# Reading a nanobody interface on a VOC domain protein

The starting design was a 122-residue nanobody (VHH) directed against a VOC domain-containing protein from the Terrabacteria group. The target sequence may represent one domain of that protein.

Target sequence: MIKGINHIGMAVKSIDETLGLLSGIFGAKEIGRKAFPDIGQTSCLVVIGDSKYELMEPLGSEGIVPKFLAKNGEGFHHISLVSNDLDADCANLESHGVKIIARAGTTAFTHPKTTGGIVYEIEEIKG

Starting nanobody: QVQLVESGGGLVQAGGSLRLSCAASGLTISFYSMGWFRQAPGKEREFVAAISRLGSTNYADSVKGRFTISRDNSKNTQYLQMNSLKPEDTAVYYCAADPWDTHPDMRDADYWGQGTQVTVSS

Residues are numbered sequentially along each chain, without an antibody numbering scheme. All structures and binding effects described here come from computation rather than measurement.

The nanobody sat against a surface made largely of strands, using all of its CDR loops. In CDR1, F31 lay against target V47 and D50. In CDR2, R53 hydrogen-bonded to target N6, close to the like-charged target K52. Binder L54 touched target I125, while binder S52 and S56 met target K126. In CDR3, P99 rested on target I31, W100 spread over a neighboring patch of strands, and D101 formed a salt bridge with target K52.

Each variant carried one substitution and was compared with the parent sequence, meaning the best design up to that point.

## R53F

Replacing R53 in CDR2 with phenylalanine was predicted to be damaging. Arginine had donated a hydrogen bond to target N6, which a phenyl ring cannot do. That loss may have outweighed any relief from removing a positive charge near target K52, although the variant could not be placed reliably enough to tell. Arginine stayed.

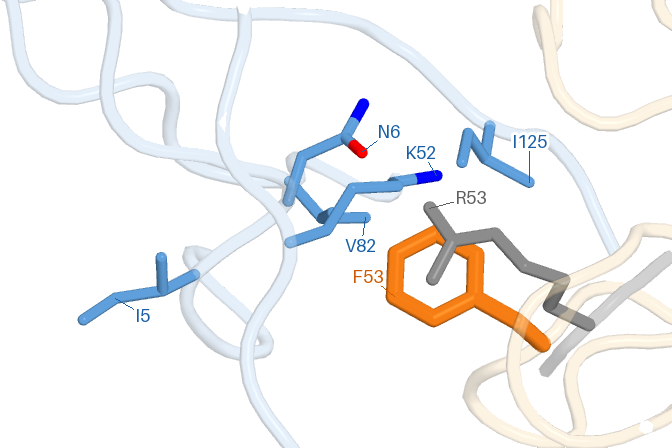
R53F near target N6, K52, V82 and I125, with the old side chain in gray, the new one in orange and target residues in blue. Each close-up shows one of several predicted models, with close polar atoms joined by dashes; the text follows the consensus of the predictions, so the two can differ.

## W100H

The W100H variant, altered in CDR3, was predicted to bind much worse. Tryptophan had covered target G32, R33, K34, F36, S43 and L45. Histidine is smaller and more polar, and probably could not fill that broad patch. Its own contacts remained unknown because the modelled pose was uncertain, and W100 was retained.

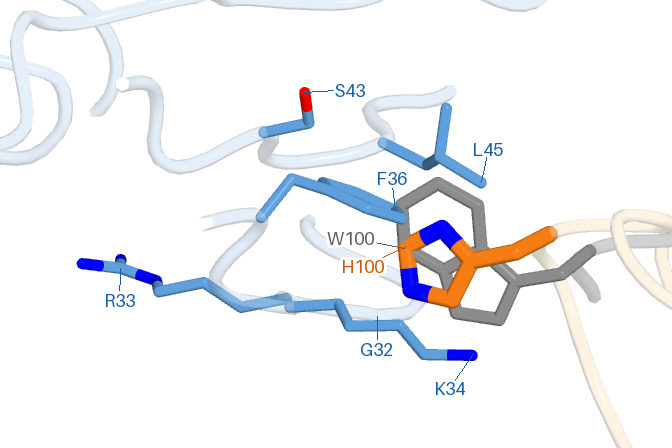
W100H with target G32, R33, K34, F36, S43 and L45.

## R53I

With isoleucine at binder position 53, predicted binding was worse, and no dependable pose emerged. Like phenylalanine, isoleucine has no side-chain donor for target N6. Aromatic and branched hydrophobic replacements had now fared similarly, suggesting that this site valued arginine's polar end. The parent sequence was unchanged.

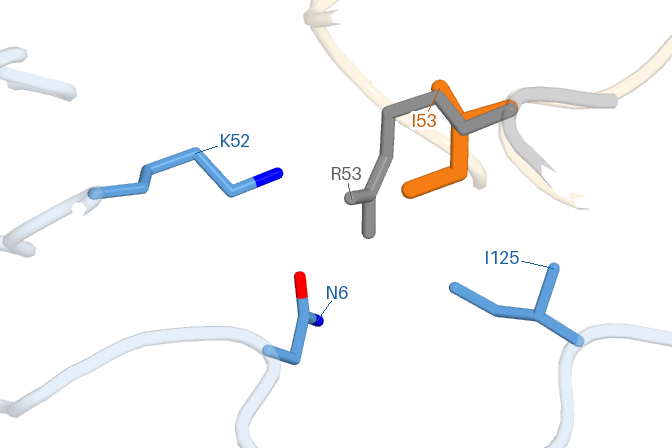
R53I beside target N6, K52 and I125.

## L54W

The CDR2 substitution L54W was predicted to be advantageous. Leucine had touched target I125, and tryptophan kept that contact while also reaching target V82. The larger ring plausibly buried more of this hydrophobic surface.

The surrounding interface adjusted too. Binder S52 lost its hydrogen bond to the target K126 backbone, but the binder F31 backbone gained one to target K52. Binder R53 added a bond to the backbone of target N6, and binder S56 met target I125. This variant became the parent sequence.

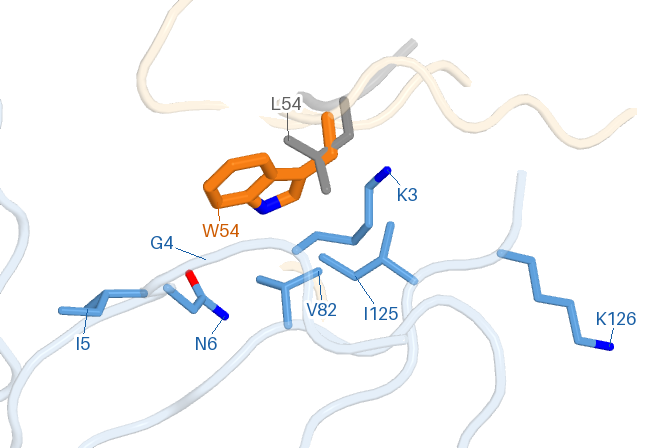
L54W among target residues including N6, V82, I125 and K126.

## S56N

Asparagine in place of CDR2's S56 was predicted to be tolerated, with essentially no change in binding. Serine had contacted target I125 and K126 and hydrogen-bonded to the K126 backbone. Asparagine lost the bond but extended its contacts to target G127, while binder W54 traded target I125 for G4. These exchanges may have roughly cancelled, and serine was kept.

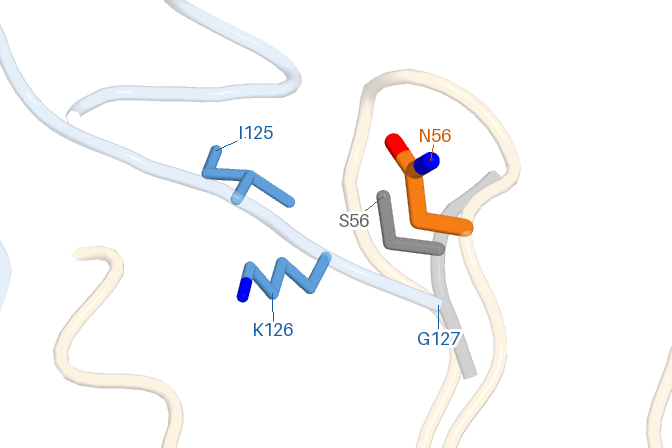
S56N next to target I125, K126 and G127.

## F31V

Shrinking F31 in CDR1 to valine was predicted to make binding worse. Valine still touched target V47 and D50 and preserved the backbone hydrogen bond to target K52, although binder P99 lost contact with target L45. Having the same neighbors need not mean covering them equally well, and the smaller side chain probably buried less surface. Phenylalanine remained.

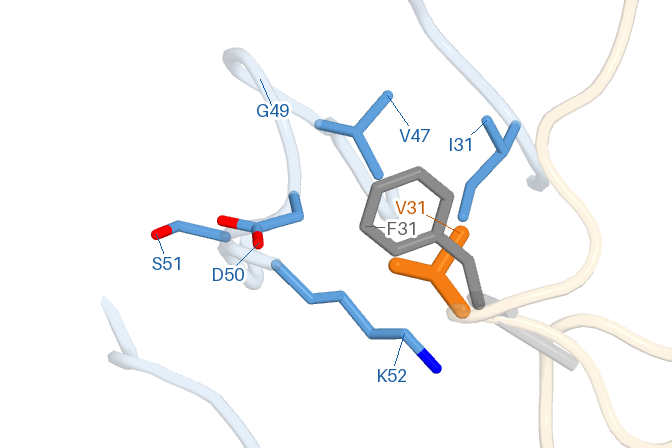
F31V with target residues including V47, D50 and K52.

## Y32V

Y32V, also in CDR1, left predicted binding about the same. Tyrosine had rested against target I31, whereas valine only grazed it. Binder L27 picked up contact with that isoleucine and binder F31 with target S51, perhaps compensating. Meanwhile, binder S56 lost target I125 and binder P99 lost target L45. The substitution was not carried forward.

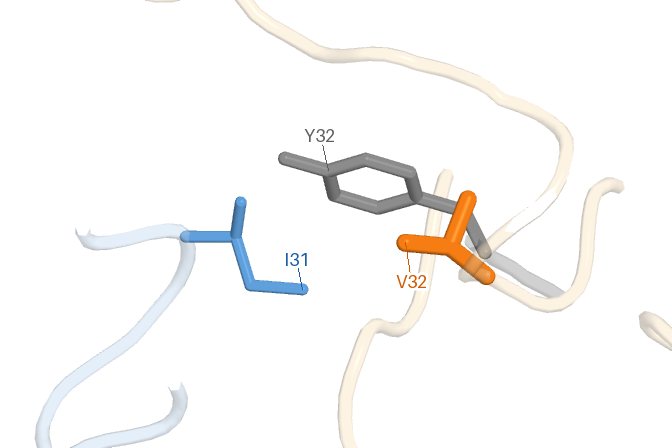
Y32V alongside target I31.

## D110Q

Changing D110 in CDR3 to glutamine was predicted to improve binding. Aspartate had brushed target G32, and glutamine made similarly faint contact with target I31 and G32. Elsewhere, binder S56 lost its contact with target I125 and its bond to the target K126 backbone, and binder Y111 lost a bond to the target I31 backbone.

These contacts did not explain the gain. One possibility is that a neutral amide was easier to accommodate at the interface rim than a negative charge. Q110 joined W54 in the parent sequence.

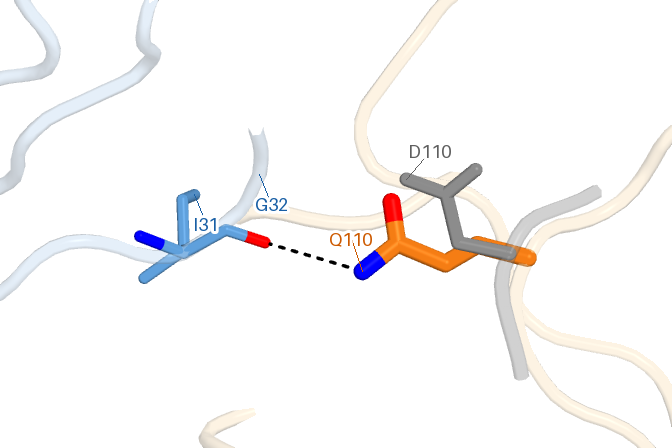
D110Q near target I31 and G32.

## R53I with W54 and Q110

On the updated parent sequence, R53I was predicted to be severely damaging. Arginine now hydrogen-bonded to both the side chain and backbone of target N6. Isoleucine did neither and made only marginal contact with target K52, while the binder P99 backbone lost its bond to that lysine. Arginine's fuller engagement of N6 may explain why replacing it cost more this time. R53 was retained.

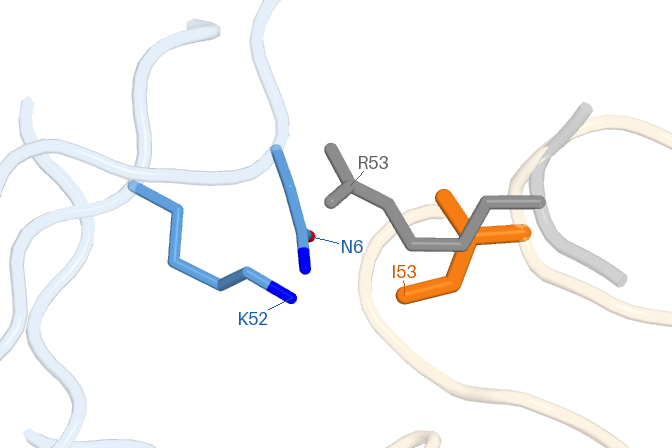
R53I with target N6 and K52.

## P99K

Lysine at position 99 of CDR3 gave a variant predicted to bind far worse. Proline had nestled against target I31 and L45, with its backbone hydrogen-bonded to target K52. Because proline restricts backbone rotation, it may also have held the adjacent W100 in place. Flexible lysine would offer no such support, but its pose was too uncertain to check this. Proline stayed.

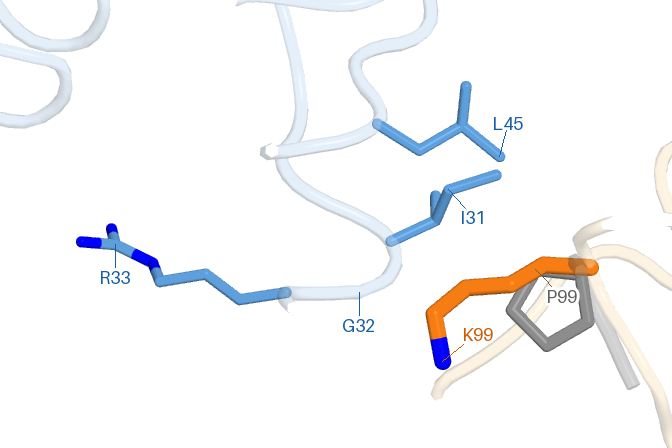
P99K among target I31, G32, R33 and L45.

## P99L

P99L was also predicted to be highly damaging, and the model found no trustworthy placement for it. Leucine is chemically suited to target I31 and L45, so lysine's charge was unlikely to be the whole explanation at this position. Together, the variants pointed to proline's compact shape or backbone constraint. The parent sequence kept P99.

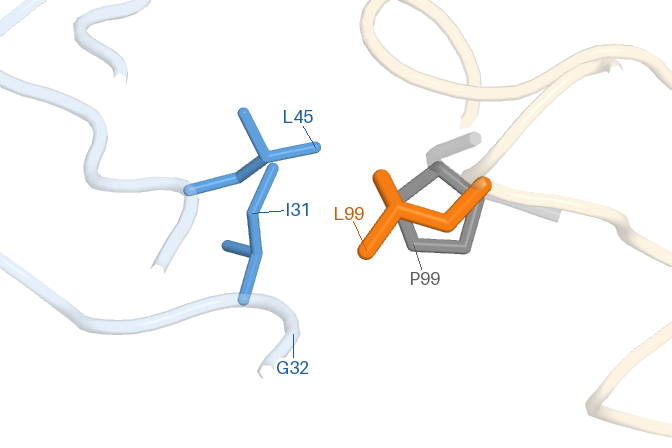
P99L beside target I31, G32 and L45.

## Y32N

Predicted binding became much worse with Y32N in CDR1. In this parent sequence, tyrosine only skimmed target I31, and asparagine made no persistent target contact. Binder S56 and Y111 even regained their hydrogen bonds to the target backbone, so the contacts did not account for the large drop. Since valine had been tolerated earlier, the loop may need some hydrophobic character here. Asparagine was not adopted.

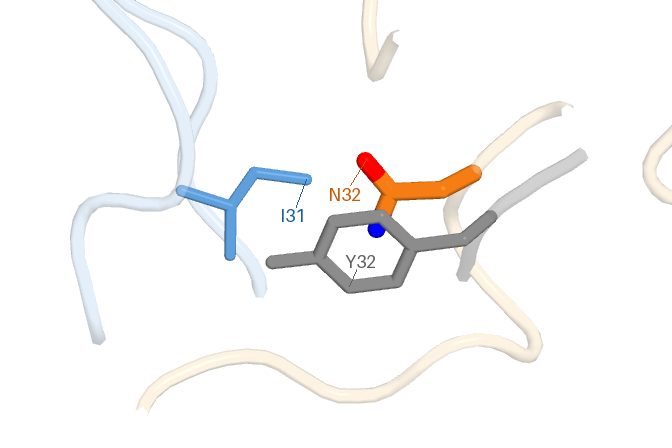
Y32N near target I31.

## Y32L

Leucine at the same binder position was predicted to be tolerated, leaving binding roughly unchanged. Like asparagine, it had no lasting contact with the target. Binder L27 and Y111 engaged target I31, while binder W100 lost target G32. Tyrosine, valine and leucine all offer nonpolar surface, which suggests that position 32 mattered mainly for supporting the binder's own loops. Tyrosine remained.

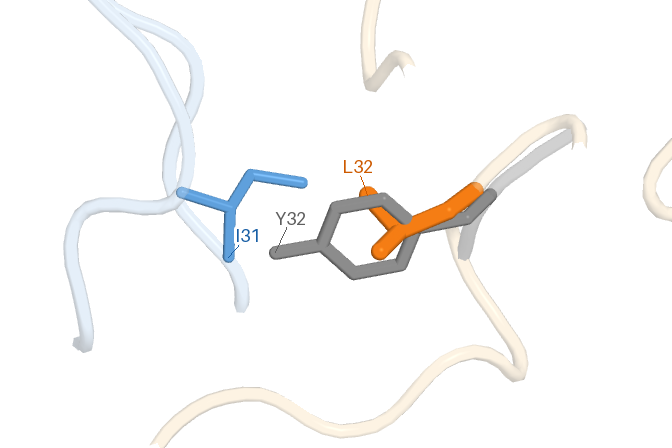
Y32L next to target I31.

## T102P

The T102P variant, changed in CDR3, was predicted to bind better. Threonine had lightly touched target K34, whereas proline lay against target E123. Proline cannot pair with glutamate's charge, so the benefit more likely came from a closer fit or a stiffer loop. P102 was carried into the parent sequence.

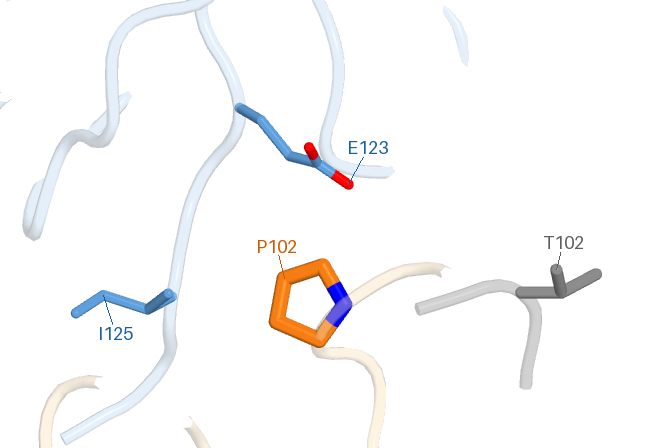
T102P with target E123 and I125, showing the old binder laid onto the new pose.

## S33T

S33T in CDR1 was predicted to be neutral for binding. Neither serine nor threonine made sustained contact with the target, and the extra methyl group apparently mattered little. Serine was kept.

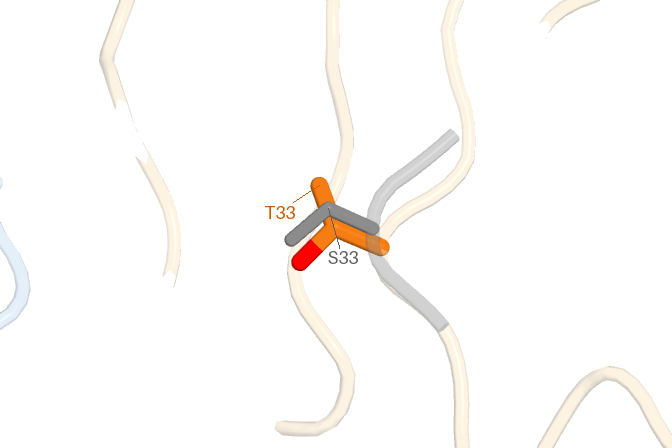
S33T, with no target residue close enough to be drawn.

## The resulting design

The best design overall combined L54W, D110Q and T102P. It was predicted to bind far better than the starting nanobody, with moderate confidence in the modelled interface.

Final sequence: QVQLVESGGGLVQAGGSLRLSCAASGLTISFYSMGWFRQAPGKEREFVAAISRWGSTNYADSVKGRFTISRDNSKNTQYLQMNSLKPEDTAVYYCAADPWDPHPDMRDAQYWGQGTQVTVSS

In this model, binder Q110 hydrogen-bonded to the backbone of target I31, binder H103 contacted target T106, and binder W54 touched target N6 as well as V82 and I125.

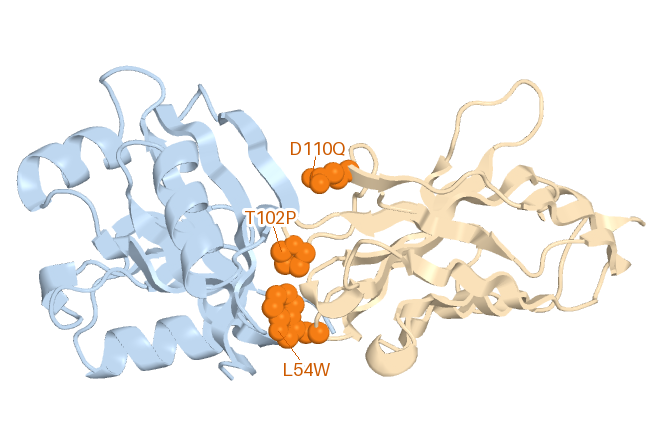
The whole final complex, with the target in pale blue, the binder in pale orange and side chains that differ from the start as orange spheres.

## What this target wants from a binder

The predictions favor large aromatic side chains at separate patches: binder W100 over the target strands around F36 and L45, W54 against target V82 and I125, and F31 against target V47 and D50. They also favor arginine at binder position 53, hydrogen-bonding to target N6 despite the nearby positive charge of target K52.

In CDR3, they favor proline at position 99, against target I31 and L45, proline at 102, beside target E123, and glutamine over aspartate at 110. Binder position 32 appears to need hydrophobic character more than direct contact, while positions 33 and 56 accepted the small polar alternatives tried.

The changes the predictions argue against are shrinking the binder's aromatic anchors, making position 53 hydrophobic, replacing P99, and putting a small polar residue such as asparagine at position 32.